Scientist: The target is an HPt domain-containing protein from a Flavobacteriales bacterium.

Target sequence: MPQRHTDLSTLDRLFKGNRAQVVQWVQLYLEEAPGLFQRVEACLAKGDTDGLRAAAHELRPQAHYLGSARMLELLGLIGNCAGRAGASACTVAVGELLELGRRITAELKADVLGG

Starting minibinder: MTDEEKREKLRELRRQFMYYIDGEDDEEALNKAREAVEKMKDDEDEMVRSMAQYVLKKLEEKLREVERERRRR

Computed backbone of the complex, before any changes:
């Protein structure tokens, strides 16, 4: 069976079973997250350590609400790695984050558009 | 309320939630975040209200935890 990368139960409980509000929250993520992922990628390419840490930090609440423990883990690794060893040391973790982000985006689009 | 106003309120709630997700232990910072969120707990928009109530609950949980640790020392 394909493994799910998200768990929307926190949002379901938070919005008290109002699925339309869960969908609205997910749509806001889908609109805003690509810009943050692009910043992560650009900061890595430029060796911009502070920018990489800031972009990864901004994604942490989203990973929480989407119920992606792996995304939270990768964002933490990037923050620690960049702080200790600079942006270029985060190449592998950023690569994994970007791939996970693509999979989460596809999964969420199927949830919102699927019916 | 306009769609843009609602979106900005949701973004603000996300910013204040970061204190919880980061494990902030500075009571003054946590109280400022709580106060900002509290202004939205009775918002006219149901979605904003629900998110604000969730974030407020989490910030208050963290504040209680920080207070207990301070008193143990």
């Amino acid at each position: 069976m394909p493994q799910r990368h998200t768990d929307l139960s926190t949002l379901d409980r938070l919005f008290k079973g109002n699925r339309a509000q869960v969908v609205q929250w997910v749509q806001l993520y889908l609109e805003e997250a690509p810009g943050l992922f692009q910043r992560v990628e650009a900061c890595l390419a430029k060796g911009d350590t502070d920018g990489l840490r800031a972009a990864a930090h901004e994604l942490r609440p989203q990973a929480h609400y989407l119920g992606s423990a792996r995304m939270l883990e990768l964002l933490g690794l990037i923050g620690n790695c960049a702080g200790r060893a600079g942006a270029s040391a985060c190449t592998v973790a950023v690569g994994e984050l970007l791939e996970l982000g693509r999979r989460i985006t596809a999964e969420l689009k199927a949830d919102v558009l699927g019916g | 309320m306009t769609d843009e106003e609602k979106r900005e309120k949701l973004r603000e709630l996300r910013r204040q939630f970061m204190y919880y997700i980061d494990g902030e232990d500075d009571e003054e910072a946590l109280n400022k975040a709580r106060e900002a969120v509290e202004k939205m707990k009775d918002d006219e928009d149901e979605m904003v209200r629900s998110m604000a109530q969730y974030v407020l609950k989490k910030l208050e949980e963290k504040l209680r935890e920080v207070e207990r640790e301070r008193r143990r020392r």

Colleague: All structures and binding outcomes here are computed predictions rather than measurements.

Scientist: The first step is L10R+R14L+M47L+V55L. What do the original residues touch?

Colleague: On binder helix 1, Leu10 rests on target Trp25 and Leu28, while Arg14 pairs with target Glu32 and lies against Pro61 and Gln62. On helix 3, Met47 covers target Phe15, Gln21, Gln24 and Trp25, and Val55 grazes Tyr65. The variant ranks far lower, with no reliable pose. Putting charge on a hydrophobic patch while removing a salt bridge may explain it.

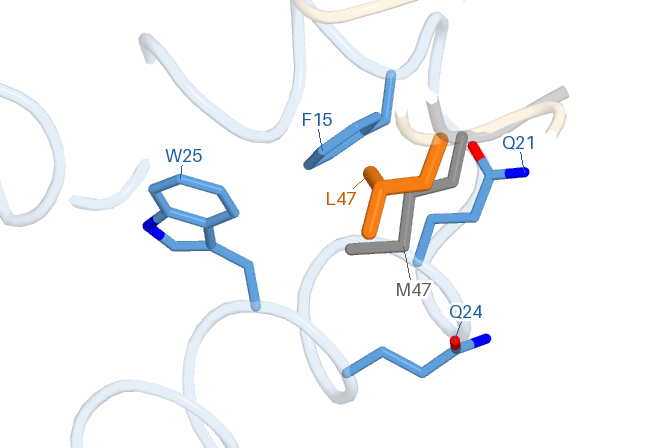
M47L on the parent's pose near target Phe15, Gln21, Gln24 and Trp25, with the old side chain gray, the new orange and target residues blue. Throughout, dashed lines are the polar contacts of just the one model drawn; only those that persist from model to model count as bonds in the text.

Scientist: What about R11L+E46V+S50Q+Y54I?

Colleague: Binder Arg11 forms a salt bridge with target Glu32, Glu46 brushes target Asn18 and Gln21, and Ser50 meets target Phe15. Tyr54 contacts target Thr10, Leu14 and Tyr65 and hydrogen-bonds to His64. This ranks much lower. The pose shifts, leaving binder Leu11 on target Leu28 and Glu32, and Ile54 on target Phe15. Losing both a ring and a charge pair probably loosens the original arrangement.

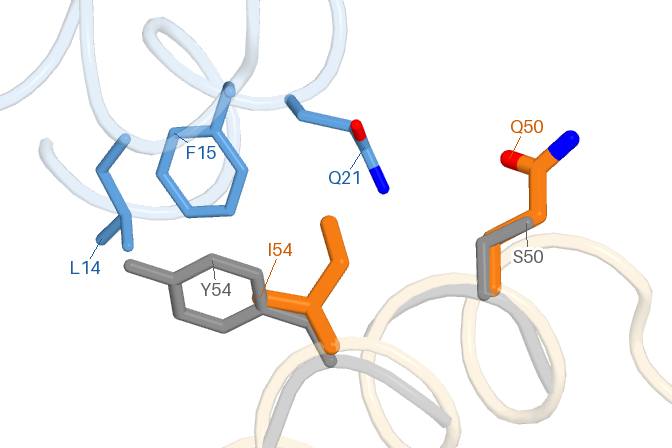
Y54I+S50Q near target Leu14, Phe15 and Gln21, with the parent overlaid on the variant's pose.

Scientist: And R7K+R11M+R14Y+M51K?

Colleague: Binder Arg7 touches target Leu28 and pairs with Glu31, Arg11 and Arg14 share target Glu32, and Met51 nestles among target Leu14, Phe15, Trp25 and Tyr65. The ranking falls steeply, and no dependable pose emerges. Plausibly, target Glu32 misses both partners and lysine suits the hydrophobic patch poorly.

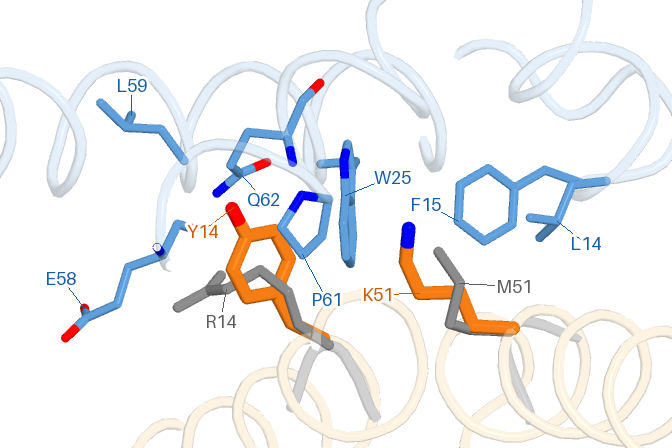
R14Y+M51K on the parent's pose near target Leu14, Phe15, Trp25, Pro61 and Gln62.

Scientist: How does Y54F+V55T fare?

Colleague: It removes the hydroxyl from binder Tyr54, which hydrogen-bonds to target His64, and replaces Val55, at the edge of target Tyr65. It ranks higher and becomes the parent. Phe54 retains target Thr10, Leu14 and Tyr65 without the hydrogen bond, and Thr55 has no lasting contact. Elsewhere some helix 1 packing goes, but binder Arg14 reaches target Tyr65 and Glu46 hydrogen-bonds to target Asn18. The ring seems to matter more than its hydroxyl, though neither substitution is tested alone.

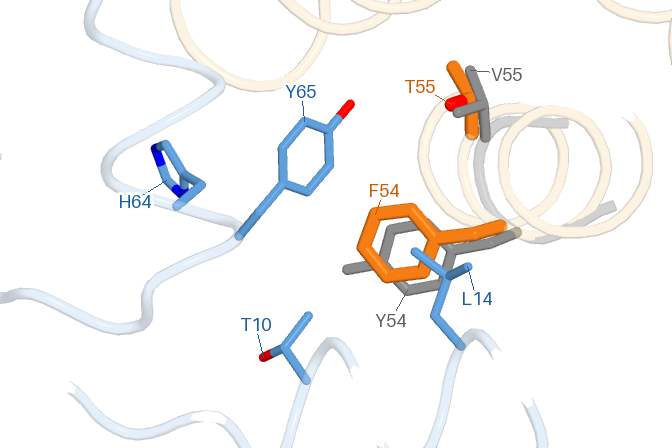
Y54F+V55T near target Thr10, Leu14, His64 and Tyr65.

Scientist: Next is I21S+F54H.

Colleague: Binder Ile21, on helix 1, lies against target Arg60, Pro61 and His64, with a backbone hydrogen bond to Arg60. Phe54 holds the contacts just described. The pair ranks far lower. Ser21 only skims target Arg60, and His54 keeps target Leu14 and Tyr65 but loses Thr10. Both sites probably prefer larger, less polar side chains than these.

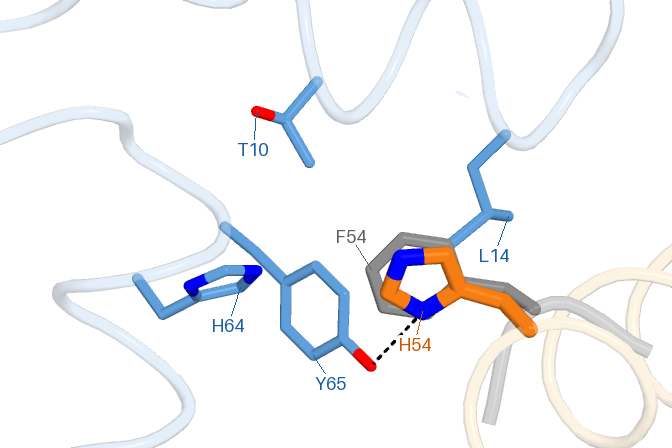
F54H near target Thr10, Leu14, His64 and Tyr65.

Scientist: What happens with R7E+R11P+R14I+M18Q?

Colleague: Binder Arg7 and Arg14 pair with target Glu31 and Glu32 respectively, Arg11 now just brushes Glu32, and Met18 rests on target His57 and Pro61. The result ranks well below the parent, without a trustworthy pose. Glutamate would repel target Glu31, and proline could disrupt binder helix 1.

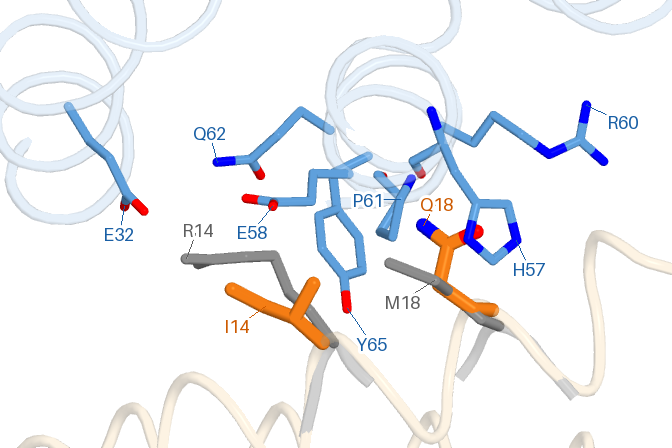
R14I+M18Q on the parent's pose near target Glu32, His57, Pro61, Gln62 and Tyr65.

Scientist: And D3M+R7K+M18S+I21V?

Colleague: Binder Asp3 has no steady partner, Arg7 pairs with target Glu31, Met18 covers target His57 and Pro61, and Ile21 sits by target Arg60, Pro61 and His64. This ranks higher, so all four carry into the new parent. Met3 grazes target Leu28, Lys7 preserves the salt bridge, and Ser18 only brushes its neighbors. Val21 lets go of target Pro61 but keeps the rest, including the backbone hydrogen bond. The contacts don't explain the gain, and no single substitution can take credit.

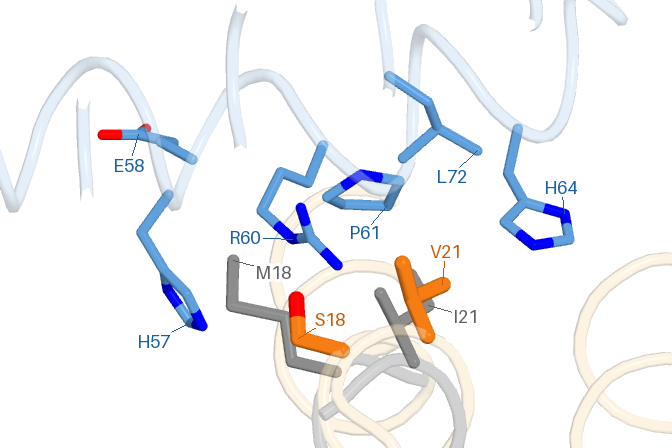
I21V+M18S near target His57, Arg60, Pro61 and His64.

Scientist: Then comes M3I+Y20K+M47F+F54A.

Colleague: Binder Met3 and Tyr20 lightly touch target Leu28 and His64 respectively. Met47 spans target Phe15, Gln21, Gln24, Trp25 and Leu28, its backbone hydrogen-bonding to Gln21, and Phe54 covers target Thr10, Leu14 and Tyr65. The variant ranks much lower, and its placement is uncertain. Stripping the ring from binder position 54 is a likely contributor.

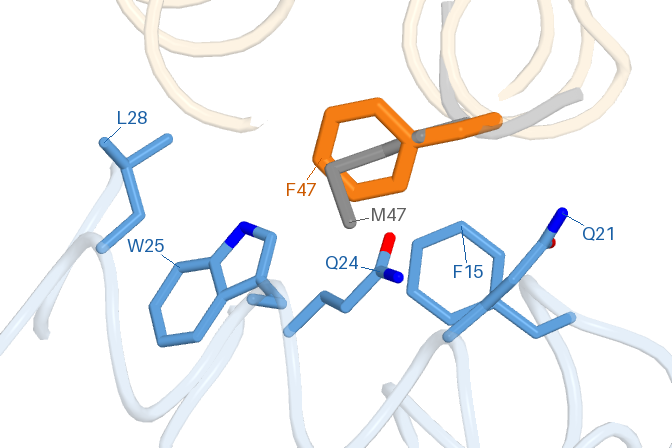
M47F near target Phe15, Gln21, Gln24, Trp25 and Leu28.

Scientist: What does R14V+F17I do?

Colleague: Binder Arg14 pairs with target Glu32 and runs along Pro61, Gln62 and Tyr65. A turn further along helix 1, Phe17 meets target Pro61, His64 and Tyr65. The design ranks lower. Val14 touches only target Trp25 and Pro61, and Ile17 loses target His64. These shorter, branched side chains seem to preserve some packing, but lack the reach and the charge.

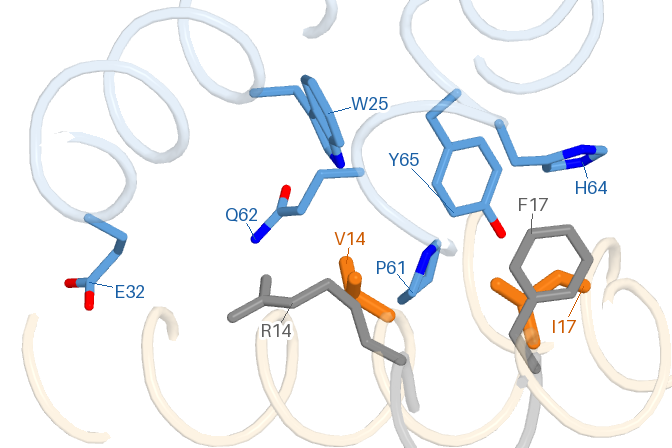
R14V+F17I near target Trp25, Glu32, Pro61, Gln62, His64 and Tyr65.

Scientist: How about M51R+F54L?

Colleague: These binder neighbors share target Leu14 and Tyr65, with Met51 also on Phe15 and Trp25, and Phe54 on Thr10. Changing both ranks far lower. Arg51 retains only target Trp25 and Leu54 only target Leu14, while binder Arg14 loses its salt bridge. A charged group and a smaller hydrophobe apparently cover this nonpolar surface poorly.

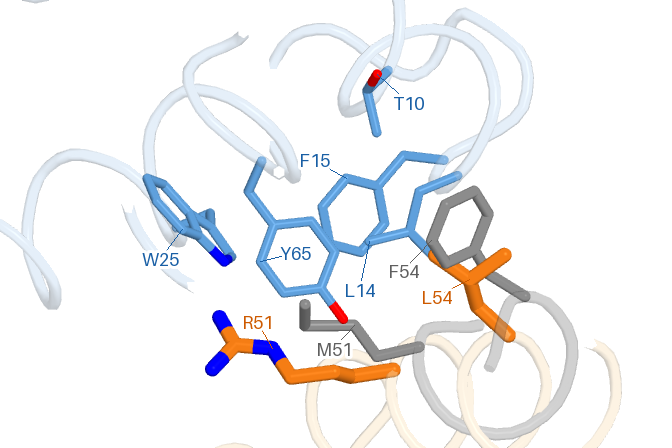
M51R+F54L near target Thr10, Leu14, Phe15, Trp25 and Tyr65.

Scientist: And R14G+M47W+M51W+F54V?

Colleague: That replaces binder Arg14, a partner of target Glu32, and the helix 3 trio covering target Leu14, Phe15, Trp25 and Tyr65. Its ranking is far below the parent's, with no convincing pose. Two tryptophans may crowd a surface that flexible methionines fit, while glycine and valine give up packing.

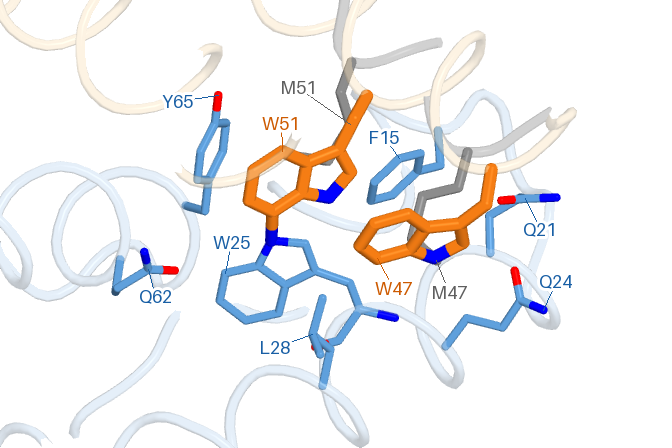
M47W+M51W near target Phe15, Gln21, Gln24, Trp25, Leu28 and Tyr65.

Scientist: What follows from K7F+F17A?

Colleague: Binder Lys7 pairs with target Glu31, and Phe17 lies on target Pro61, His64 and Tyr65. The variant ranks much lower. It docks differently, with Phe7 on target Phe15 and Gln21 and Ala17 making no stable contact. Removing two separated anchors may let the new ring settle on another hydrophobic site.

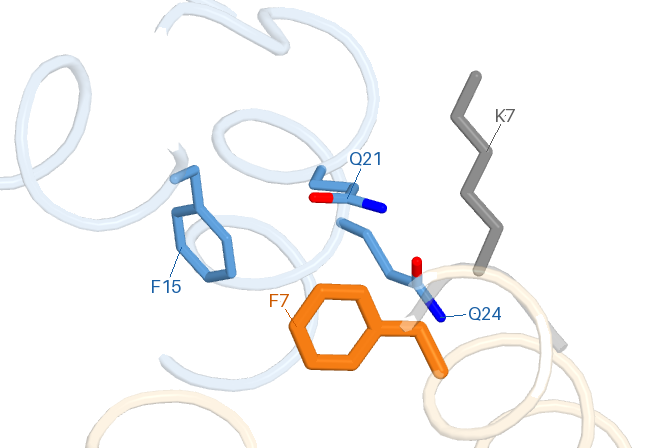
K7F near target Phe15, Gln21 and Gln24, with the parent overlaid on the variant's pose.

Scientist: Now R11E+R14F.

Colleague: In this parent, both binder arginines form salt bridges with target Glu32, and Arg14 also contacts Pro61, Gln62 and Tyr65. The ranking drops sharply. Phe14 keeps that packing and adds target Trp25, but binder Glu11 puts a negative charge beside target Glu32. Extra packing seems unable to make up for turning attraction into repulsion.

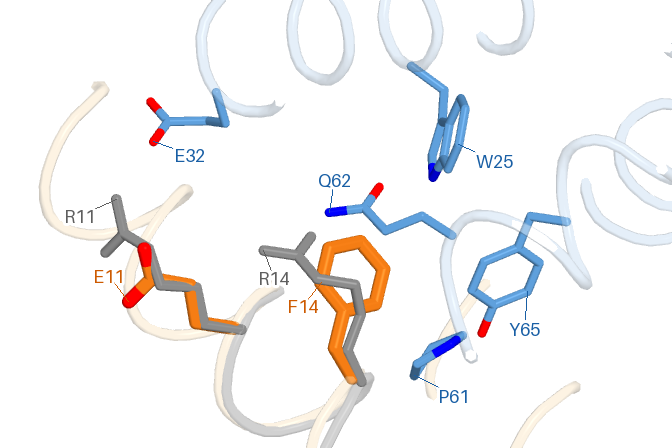
R14F+R11E near target Trp25, Glu32, Pro61, Gln62 and Tyr65.

Scientist: Where does K6R+R14N+M51Q+F54W land?

Colleague: Binder Lys6 hydrogen-bonds to target Gln24, Arg14 pairs with target Glu32, and Met51 and Phe54 cover the patch around target Leu14. It ranks lower. Arg6 has no steady partner, Asn14 keeps only target Pro61, and Gln51 touches target Leu14 and hydrogen-bonds to Trp25. Trp54 retains phenylalanine's contacts and adds target Arg13, so a large ring there may cushion the other losses.

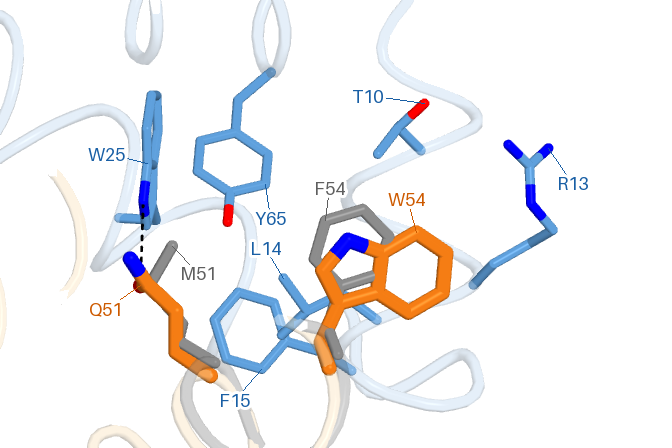
F54W+M51Q near target Thr10, Arg13, Leu14, Phe15, Trp25 and Tyr65.

Scientist: What about F17N+E46V?

Colleague: Binder Phe17 rests on target Pro61, His64 and Tyr65, while Glu46 touches target Gln21 and hydrogen-bonds to Asn18 in a loop. This one ranks far lower. Asn17 hydrogen-bonds to target Tyr65 but loses His64, and Val46 merely grazes target Gln21. The new polar contact probably cannot replace both the ring and the bond to the loop.

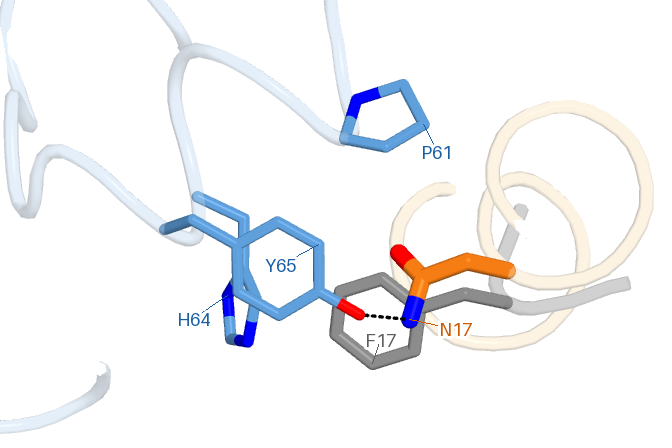
F17N near target Pro61, His64 and Tyr65.

Scientist: And K7H+F17D+Y20S+S50Q?

Colleague: Binder Lys7 pairs with target Glu31, Phe17 and, lightly, Tyr20 meet target His64, and Ser50 touches target Phe15. Together the substitutions rank much lower. His7 trades the salt bridge for packing on target Leu28, Ser20 loses contact, and Gln50 stays on target Phe15. Asp17 touches target Pro61 and hydrogen-bonds to Tyr65, again suggesting that a polar group is a poor substitute for the ring.

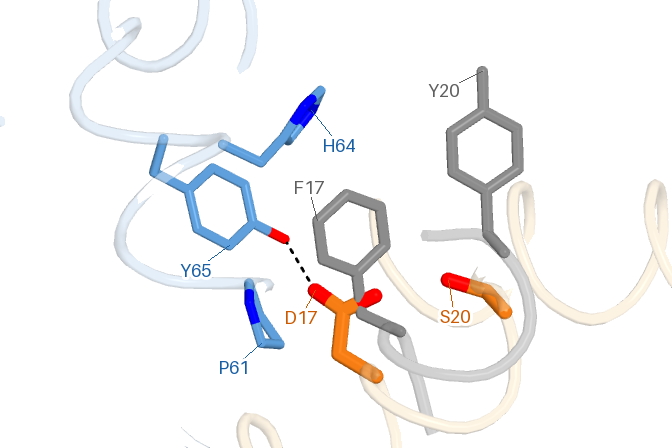
F17D+Y20S near target Pro61, His64 and Tyr65.

Scientist: How does K6S+R14S+F17L+D22N compare?

Colleague: Binder Lys6 bonds to target Gln24, Arg14 pairs with target Glu32, and Phe17 covers target Pro61, His64 and Tyr65. Asp22 hydrogen-bonds to target His57 and pairs with Arg60. The variant ranks far beneath the parent. Ser6 loses its partner, Ser14 makes only glancing contacts, Leu17 misses target His64, and Asn22 holds target Arg60 by a hydrogen bond instead. Losing salt bridges and packing together likely accounts for the fall.

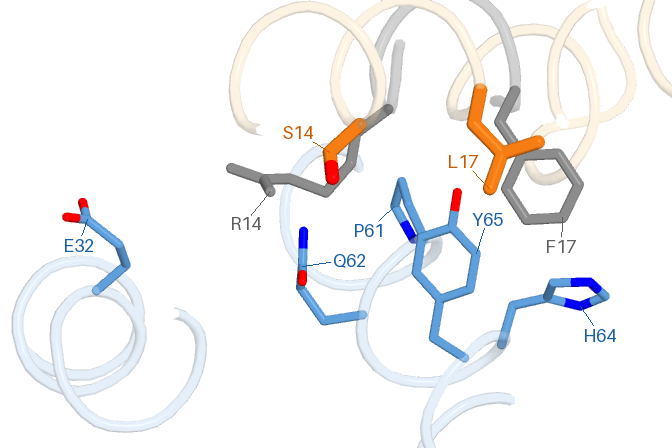
R14S+F17L near target Glu32, Pro61, Gln62, His64 and Tyr65.

Scientist: And K6R+F17V+M47F+M51Q?

Colleague: Binder Lys6 bonds to target Gln24, Phe17 lies against target Pro61, His64 and Tyr65, and both methionines contact target Phe15 and Trp25. It ranks much lower. Arg6 keeps the hydrogen bond, and Phe47 keeps methionine's packing partners, though not its backbone bond. Val17 loses target His64, and Gln51 loses target Trp25 and Tyr65. Thinner coverage of these rings is a plausible cause.

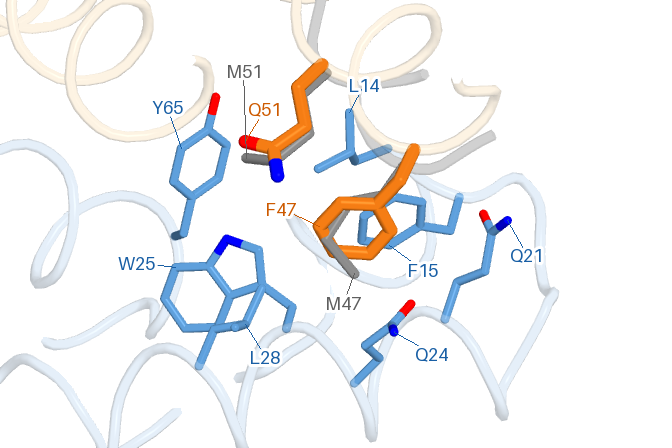
M47F+M51Q near target Leu14, Phe15, Gln21, Gln24, Trp25, Leu28 and Tyr65.

Scientist: Which design ranks highest overall?

Colleague: The one combining Y54F+V55T with D3M+R7K+M18S+I21V. It ranks higher than the start, and its interface is predicted with confidence.

Its sequence is: MTMEEKKEKLRELRRQFSYYVDGEDDEEALNKAREAVEKMKDDEDEMVRSMAQFTLKKLEEKLREVERERRRR

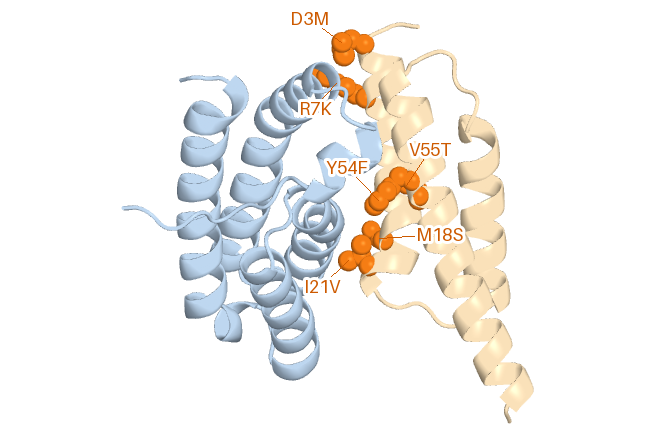
The final complex, with the target pale blue, the binder pale orange and side chains that differ from the start as orange spheres.

Scientist: So what does this target want from a binder?

Colleague: The predictions favor hydrophobic packing supported by complementary charges, though every step combines substitutions, so individual preferences are inferred. On binder helix 3, they favor methionines at 47 and 51 over the patch around target Phe15 and Trp25, and phenylalanine at 54 against target Thr10, Leu14 and Tyr65. Binder Glu46 adds a hydrogen bond to target Asn18.

On helix 1, they favor Phe17 against target Pro61, His64 and Tyr65, with a small hydrophobe such as Val21 beside target Arg60. Binder Lys7, Arg11 and Arg14 supply positive charge for target Glu31 and Glu32, Asp22 complements target Arg60, and Lys6 bonds to target Gln24. Position 18 tolerates a small side chain.

They disfavor acidic residues facing the target's glutamates, replacing Arg14, giving up the rings at binder positions 17 and 54, and putting charged, polar or very bulky side chains at 51.